# Side-chain replacements in a nanobody against a DUF3168 domain-containing protein

The site on this DUF3168 domain-containing protein is a largely helical surface where acidic side chains and lysines lie among leucines and aromatic rings. A binder has to cover the nonpolar groups while leaving the neighbouring charges with either water or a polar partner. All structures and effects described here come from computation, and none from experiment.

Target sequence: MKDLSELEFSDLVYEKLENLYKNKPILSNPNTESKFPILELHTPLKSVNLTENGFPIRSTFQISITCWNEKQRQAMKMIDKVDKKLQELNFTRTNTSPAVYDPILQKYGITITFEVCYNSITTSFNLR

Starting nanobody (VHH): QVQLVESGGGLVQAGGTLKLSCAASGSLSKFVQMAWYRQAPGKQRELVASIFGEYYLEYADSVKGRFTISKDNAENTLYLRMNSLKPEDTAVYYCKARARSDNSLEDYWGQGTQVTVSS

Here is the predicted structure of the unmutated complex.
């Protein structure tokens, strides 16, 4: 039985999202030199739900993504594209933040959170 | 520097089988992802199959059930076993490996191997 690490999960999510927009996702806050629109991928969380002989066999992954854009409505439209892409992996969106204006960047950010179950026996993502 | 060399391509009749190999110049365990892509004449390069880490596999819908990706860490080799080949599988097949370098991901590509499926 073989597990999927937080780092491997993060890299997989990056691969799924990297071509949604011209600008590749970033792993840290944007700065004044960043190009928009852009997705910011946050560090994922992993909760081990079931183990066998000390090895994880069922886990829940959670990841948050901030959609950054010029205007609030444009940032909201980014949610739909991310949803559609991650639904291919049985992800469920569990939260959406209010839009936040960053006065230094002069951009709007909306943070969305996804959850998915991982089965280490079948090596597959399942709906929660 | 990572080098990837594909082999095993060739001409095969429809319904036939081929096994592609991609030899890496170093350990496969350092790659976060390895994959096979293909590009038919006049078409964009498309994903065929990938493996993330050791166990997470993905396949394009057009090849699911017919193709199998695998790797052998002892031989530092990625494989693609292609069964029930169709003329539309004709393409140059490329091996890809993705490694983490500092805070970025780097892609390495092989030179490609031609697969031609005749009717």
């Amino acid at each position: 039985m073989k597990d999927l690490s937080e780092l491997e999960f993060s890299d997989l999510v990056y691969e799924k999202l990297e071509n949604l927009y011209k600008n590749k996702p970033i792993l840290s806050n944007p700065n004044t030199e960043s190009k928009f629109p852009i997705l910011e991928l946050h560090t994922p969380l992993k909760s081990v739900n079931l183990t066998e002989n000390g090895f994880p066999i069922r886990s829940t992954f959670q990841i948050s993504i901030t959609c950054w854009n010029e205007k609030q409505r444009q940032a909201m439209k980014m949610i739909d594209k991310v949803d559609k892409k991650l639904q291919e992996l049985n992800f469920t969106r569990t939260n959406t933040s209010p839009a936040v204006y960053d006065p230094i960047l002069q951009k709007y950010g909306i943070t969305i959170t996804f959850e998915v179950c991982y089965n280490s026996i079948t090596t597959s993502f399942n709906l929660r | 520097q990572v080098q990837l060399v594909e082999s095993g391509g060739g001409l095969v009749q429809a319904g036939g089988t081929l096994k592609l190999s991609c030899a890496a110049s170093g350990s496969l365990s350092k790659f976060v992802q390895m994959a096979w892509y293909r590009q038919a004449p006049g078409k964009q390069r498309e994903l065929v199959a990938s493996i993330f880490g050791e166990y997470y596999l993905e396949y394009a819908d057009s090849v699911k059930g017919r193709f199998t990706i695998s790797k052998d860490n002892a031989e530092n080799t990625l494989y693609l076993r292609m069964n029930s080949l169709k003329p539309e599988d004709t393409a140059v097949y490329y091996c890809k490996a993705r490694a983490r370098s500092d805070n970025s991901l780097e892609d390495y590509w092989g030179q490609g191997t031609q697969v031609t499926v005749s009717s």

Numbering is sequential along each chain and follows no antibody scheme. In the starting model, the binder's CDR1 sets Val32 against target Asp11. From CDR2, Phe52 rests on target Leu12 and Glu15, Tyr55 on Lys2, and Tyr56 on Leu12, Tyr118 and Phe125, while Glu58 pairs with Lys16. From CDR3, Arg98 and Arg100 form salt bridges with target Glu18 and Asp11, respectively, and Leu105 lies against Tyr14. This design is the first running best.

(1) With p.Gly53Leu in CDR2 and p.Arg100Gly in CDR3, predicted affinity is far lower, and the starting design stays. Gly53 only grazes target Glu8, whereas Arg100 lies against Leu7 and pairs with Asp11. The mutant cannot be placed reliably on the target, so the lost salt bridge and the added bulk both remain possible causes.

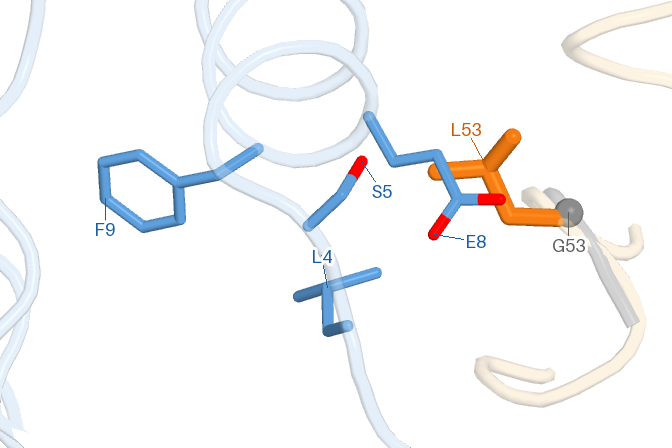
The p.Gly53Leu replacement is overlaid on the earlier design's pose near target Leu4, Ser5, Glu8 and Phe9, with the old side chain gray, the new one orange and target residues blue. Dashes in these pictures mark polar contacts in a single prediction; the text counts only contacts that most of the models share.

(2) Combining p.Gly53Val with p.Tyr56Gly sends computed binding sharply down, and neither is kept. Glycine removes the ring that covers target Leu12, Tyr118 and Phe125, and may also loosen CDR2. Again there is no dependable pose, and the two effects cannot be separated.

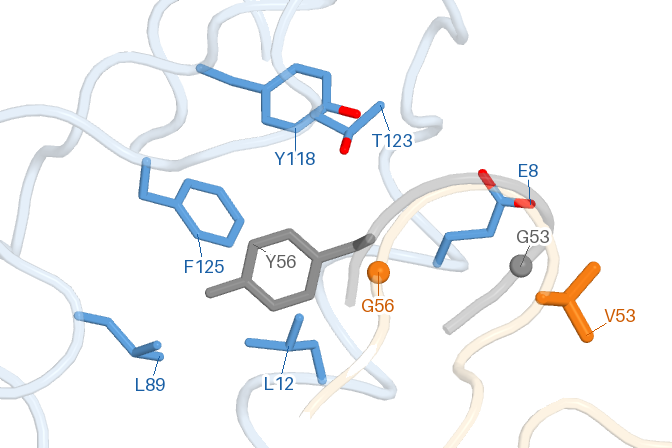
The p.Tyr56Gly and p.Gly53Val replacements are shown with target Glu8, Leu12, Tyr118 and Phe125.

(3) The mutant carrying p.Tyr56Ile and p.Leu105Tyr has far higher predicted affinity and becomes the running best. Ile56 keeps target Leu12 and exchanges Tyr118 and Phe125 for Leu4, an aliphatic partner. In CDR3, Tyr105 retains leucine's contact with target Tyr14, and also lies against Asp11 and hydrogen-bonds to it. Either change could supply the gain.

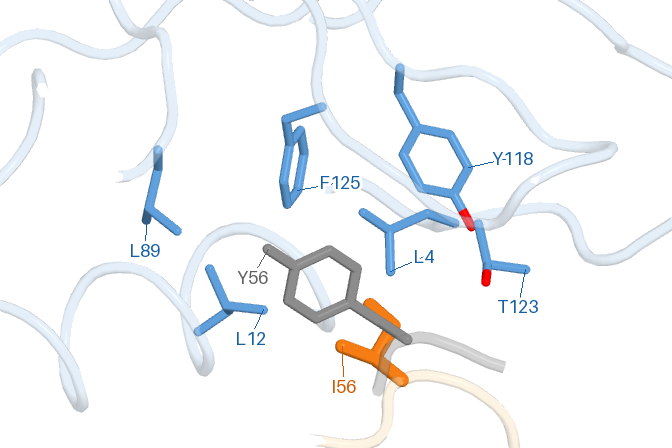
The p.Tyr56Ile replacement is shown with target Leu4, Leu12, Tyr118 and Phe125.

(4) Computed binding goes down steeply with p.Tyr105Phe, so tyrosine stays. Phenylalanine still touches target Asp11 and Tyr14 but lacks the hydroxyl that bonds to the carboxylate. The pose shifts: binder Val32 leaves Asp11, and binder Glu58 comes near target Lys85 and Glu88. Since only the hydroxyl is removed, its hydrogen bond probably helps fix the nanobody's orientation.

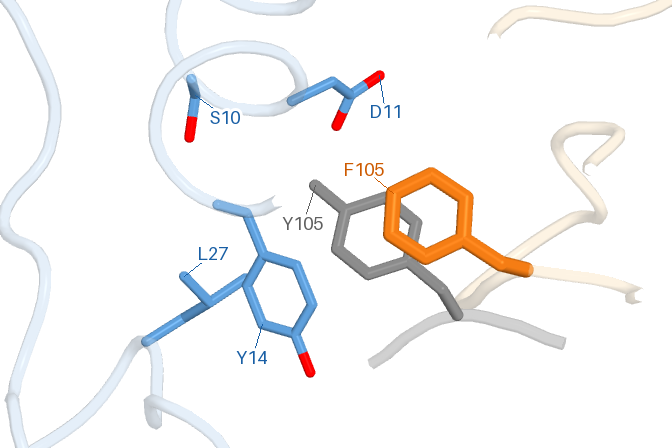
The p.Tyr105Phe replacement is shown with target Ser10, Asp11, Tyr14 and Leu27.

(5) The single replacement p.Gly53Phe gives higher predicted affinity and is carried forward. Where glycine makes no lasting contact, the ring reaches target Leu4, Glu8 and Asp11, plausibly covering surface that was left open. Nearby, binder Tyr55 gains a hydrogen bond to Glu8, and binder Phe52 loses contact with Asp11.

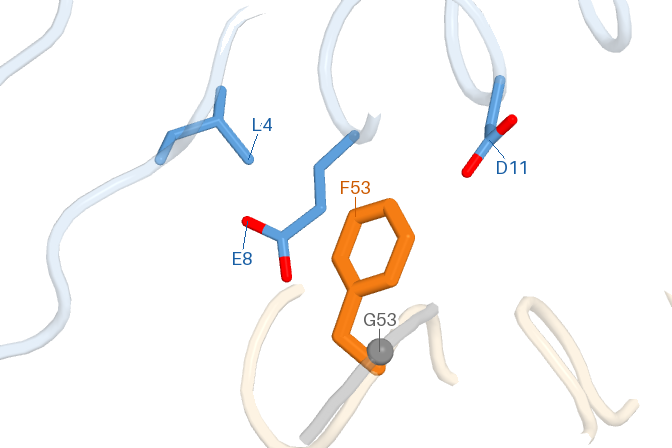
The p.Gly53Phe replacement is shown with target Leu4, Glu8 and Asp11.

(6) When p.Val32Ile in CDR1 accompanies p.Glu54Asp in CDR2, computed binding goes up, and both enter the running best. Isoleucine meets target Asp11 just as valine does, and neither acid at position 54 steadily touches the target. The contacts leave this gain unexplained.

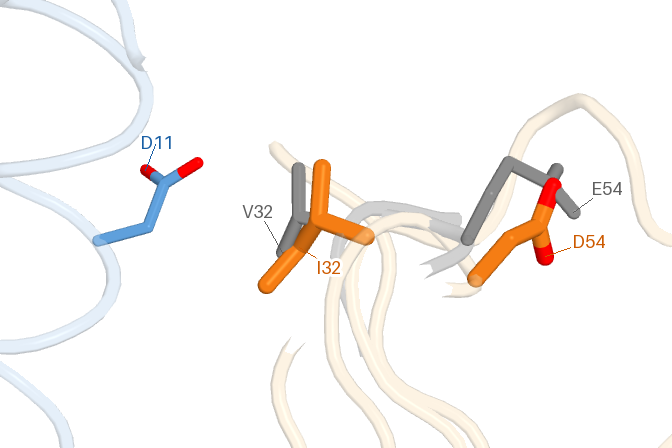
The p.Val32Ile and p.Glu54Asp replacements are shown with target Asp11.

(7) Together, p.Gln33Ser in CDR1 and p.Ser104Asp in CDR3 lower predicted affinity and are dropped. Ser33 hydrogen-bonds to target Glu15, which glutamine only brushes, and binder Lys96 and Arg98 gain salt bridges to the same acid. However, position 104 loses its faint contact with Tyr14, and binder Phe53 comes off Asp11 and Leu12. Lost packing, or extra negative charge near an acidic surface, may outweigh the new polar bonds.

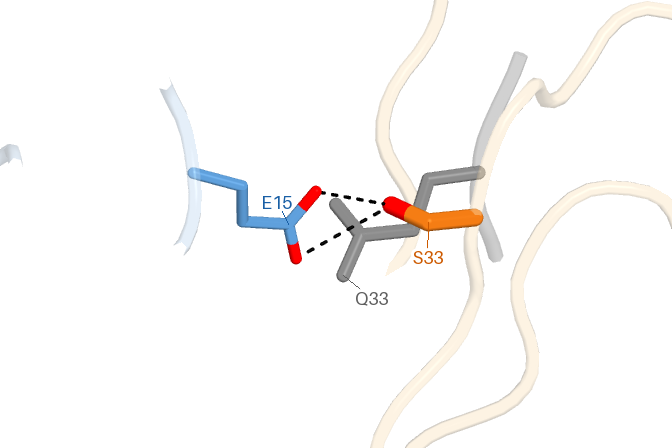
The p.Gln33Ser replacement is shown with target Glu15.

(8) The CDR2 pair p.Tyr55Gln and p.Glu58Trp leaves computed binding about the same, and the running best stands. Tyr55 touches target Lys2 and Thr123 and hydrogen-bonds to Glu8, the Asp3 backbone and, through its own backbone, Thr123. Glutamine keeps Lys2 and bonds to the Met1 backbone instead. Trp58 gives up the Lys16 salt bridge but removes a like charge near Glu15 and spreads over Leu12, Glu15, Lys16 and Leu89. These changes may cancel, or each may matter little.

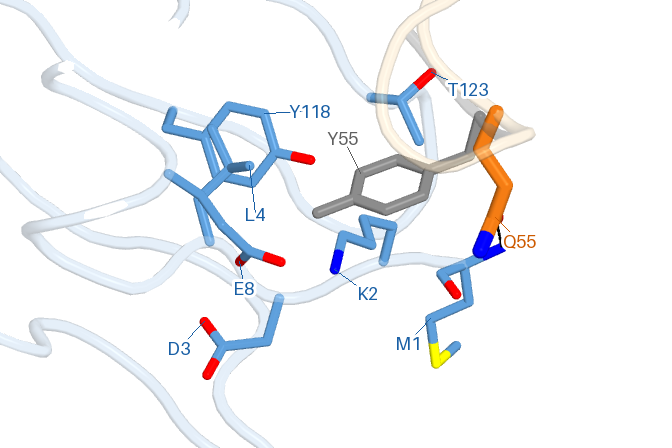
The p.Tyr55Gln replacement is shown with target Met1, Lys2, Asp3, Glu8 and Thr123.

(9) Predicted affinity is lower with p.Phe53Thr, which is set aside. In the running best, Phe53 spans target Leu4, Glu8, Asp11 and Leu12; threonine reaches only Glu8, and binder Tyr55 loses its bond to that residue. The small polar side chain seems unable to cover the two leucines.

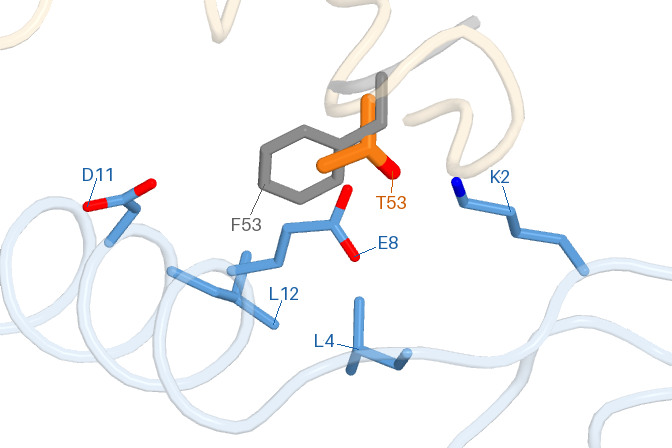
The p.Phe53Thr replacement is shown with target Leu4, Glu8, Asp11 and Leu12.

(10) With p.Tyr55Val, predicted affinity is essentially unchanged, and tyrosine is retained. Valine touches only target Lys2, which binder Phe53 now also reaches, and makes none of tyrosine's hydrogen bonds. Those bonds apparently add little net stability, perhaps because water satisfies the same groups about as well.

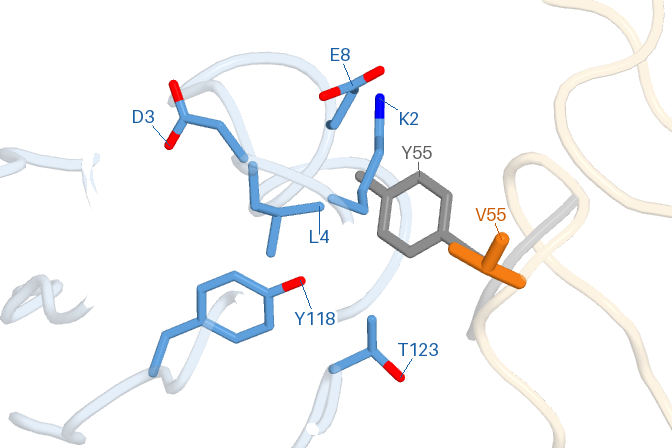
The p.Tyr55Val replacement is shown with target Lys2, Asp3, Glu8 and Thr123.

(11) Introducing p.Phe52Val and p.Phe53Leu brings computed binding down, so both rings stay. Val52 keeps target Glu15 but loses Leu12, while Leu53 keeps Glu8 and Leu12 but loses Leu4 and Asp11. The salt bridge from binder Glu58 to Lys16 also disappears. Thinner nonpolar coverage is a likely cause, though neither replacement is isolated.

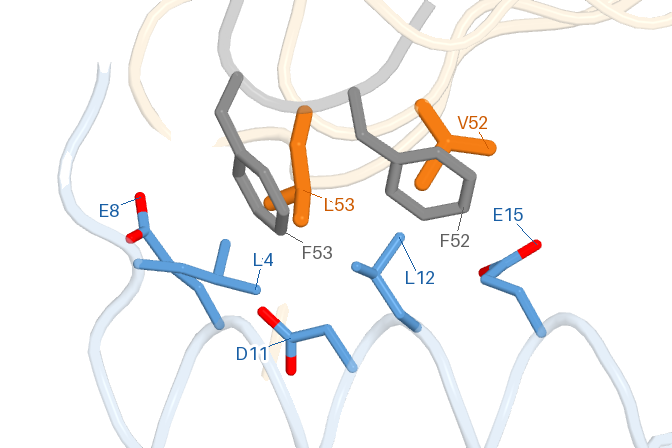
The p.Phe53Leu and p.Phe52Val replacements are shown with target Leu4, Glu8, Asp11, Leu12 and Glu15.

(12) For p.Tyr55Phe with p.Glu58Ser, computed binding holds roughly level, and the mutant is not adopted. Phe55 lies against target Lys2, Leu4 and Thr123 without hydrogen bonds. Ser58 makes no lasting contact, shedding both the attraction to Lys16 and the repulsion from Glu15, which may offset each other.

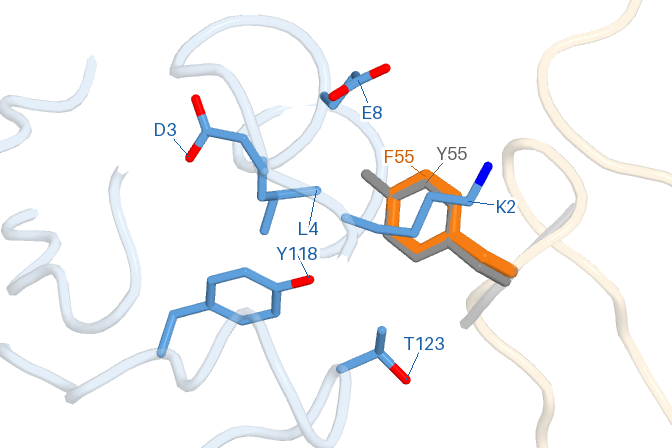
The p.Tyr55Phe replacement is shown with target Lys2, Leu4, Glu8 and Thr123.

(13) The combination of p.Leu28Ile in CDR1 and p.Arg98Phe in CDR3 has higher predicted affinity and becomes the running best. Position 28 has no steady target contact in either form. Phe98 trades the salt bridge with target Glu18 for packing across Tyr14, Glu15 and Glu18; glutamates offer a ring their methylene groups despite their charged tips. Binder Gln33 also gains a hydrogen bond to Glu15, and Phe52 reaches Lys16, while Phe53 leaves Asp11. The broader packing may explain the gain, but an indirect contribution from Ile28 cannot be excluded.

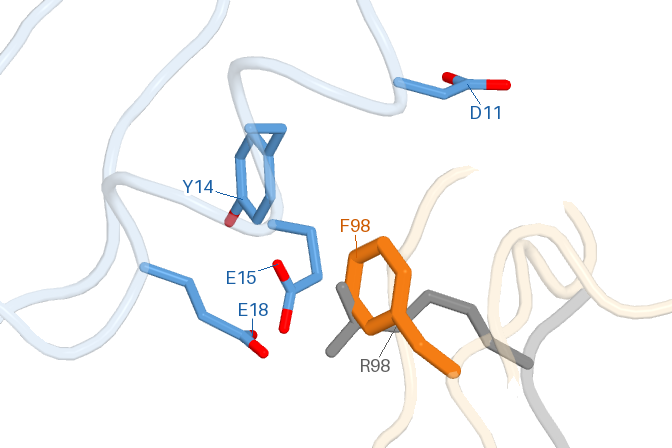
The p.Arg98Phe replacement is shown with target Asp11, Tyr14, Glu15 and Glu18.

(14) Computed binding goes down with p.Phe53Met, and phenylalanine remains. Methionine keeps target Glu8 but loses Leu4 and Leu12. Elsewhere, binder Tyr55 loses its bond to Glu8, and binder Asp107 its salt bridge with Lys24. Hydrophobicity alone seems insufficient here, as a flexible chain may cover the leucines less well than a flat ring.

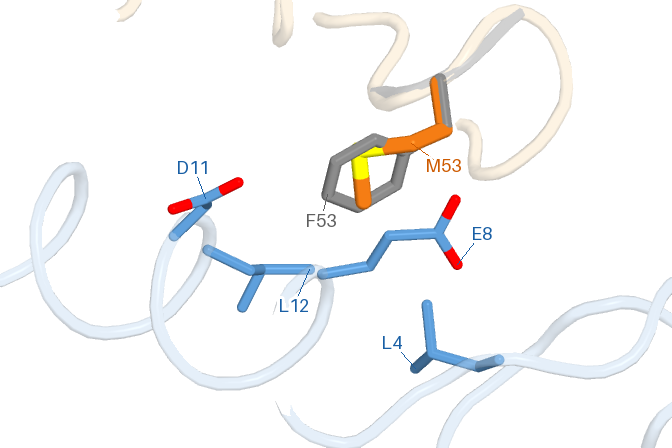
The p.Phe53Met replacement is shown with target Leu4, Glu8, Asp11 and Leu12.

(15) Pairing p.Phe52Val with p.Tyr55Phe gives much lower predicted affinity, leaving the running best in place. Val52 holds target Leu12 but loses Glu15 and Lys16, and binder Lys96 no longer pairs with Glu15. Phe55 keeps Lys2 and Thr123 without tyrosine's hydrogen bonds. The earlier tolerance at position 55 casts suspicion on Val52, although that replacement is never tested alone.

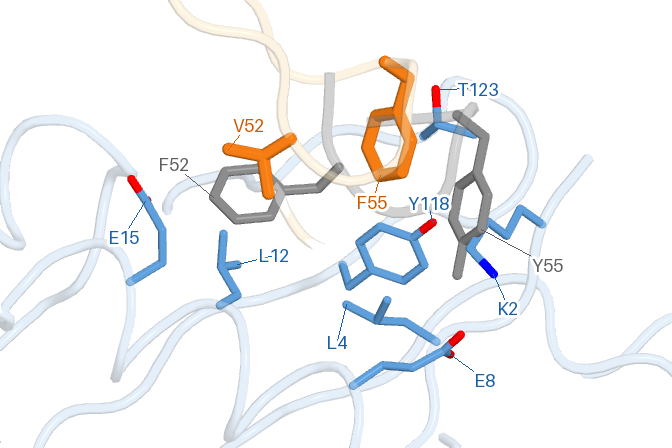
The p.Tyr55Phe and p.Phe52Val replacements are shown with target Lys2, Glu8, Leu12, Glu15 and Thr123.

(16) With p.Phe53Tyr and p.Ile56Leu, predicted affinity is lower, and neither is kept. Tyr53 retains target Glu8 and hydrogen-bonds to Asp11 but leaves Leu4 and Leu12. Leu56 touches Thr123 in place of Leu4 and Phe125, and binder Tyr55 loses its bond to the Asp3 backbone. The new hydrogen bond apparently fails to repay the nonpolar contacts lost at the two positions.

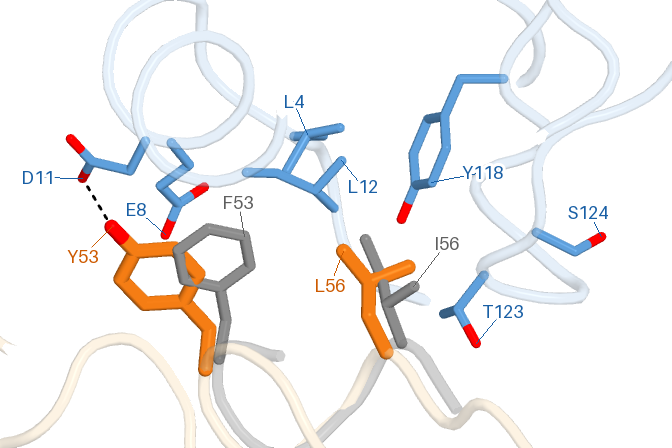
The p.Ile56Leu and p.Phe53Tyr replacements are shown with target Leu4, Glu8, Asp11, Leu12 and Thr123.

The overall best is mutant 13, which carries p.Leu28Ile, p.Val32Ile, p.Gly53Phe, p.Glu54Asp, p.Tyr56Ile, p.Arg98Phe and p.Leu105Tyr. Its interface is modelled with confidence, and its predicted affinity is far higher than that of the starting design.

Final sequence: QVQLVESGGGLVQAGGTLKLSCAASGSISKFIQMAWYRQAPGKQRELVASIFFDYILEYADSVKGRFTISKDNAENTLYLRMNSLKPEDTAVYYCKAFARSDNSYEDYWGQGTQVTVSS

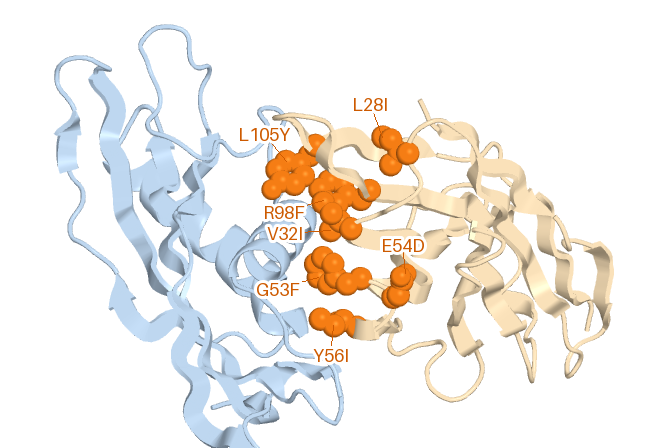
The whole final complex is shown with the target pale blue, the binder pale orange and the side chains that differ from the start as orange spheres.

The predictions favor a binder that lays aromatic rings over this charged helical surface and anchors them with well-placed polar bonds. The clearest preferences are for tyrosine at binder position 105, with its hydroxyl on target Asp11, and phenylalanine at 53, across target Leu4, Glu8 and Leu12. Paired replacements lend less direct support to binder Phe52 over Leu12, Glu15 and Lys16, Ile56 against Leu4 and Phe125, and Phe98 along Tyr14, Glu15 and Glu18. In the final model, binder Arg100 pairs with target Asp11, Lys96 with Glu15 and Glu18, and Asp107 with Lys24, though none of these positions is tested alone. Positions 55 and, less certainly, 58 appear to allow variety. The predictions argue against removing the hydroxyl at 105, shrinking the rings at 52 and 53, or trading coverage of the target's leucines for extra hydrogen bonds; glycine at 56 or 100 is also suspect, though each is tested only alongside a replacement at 53.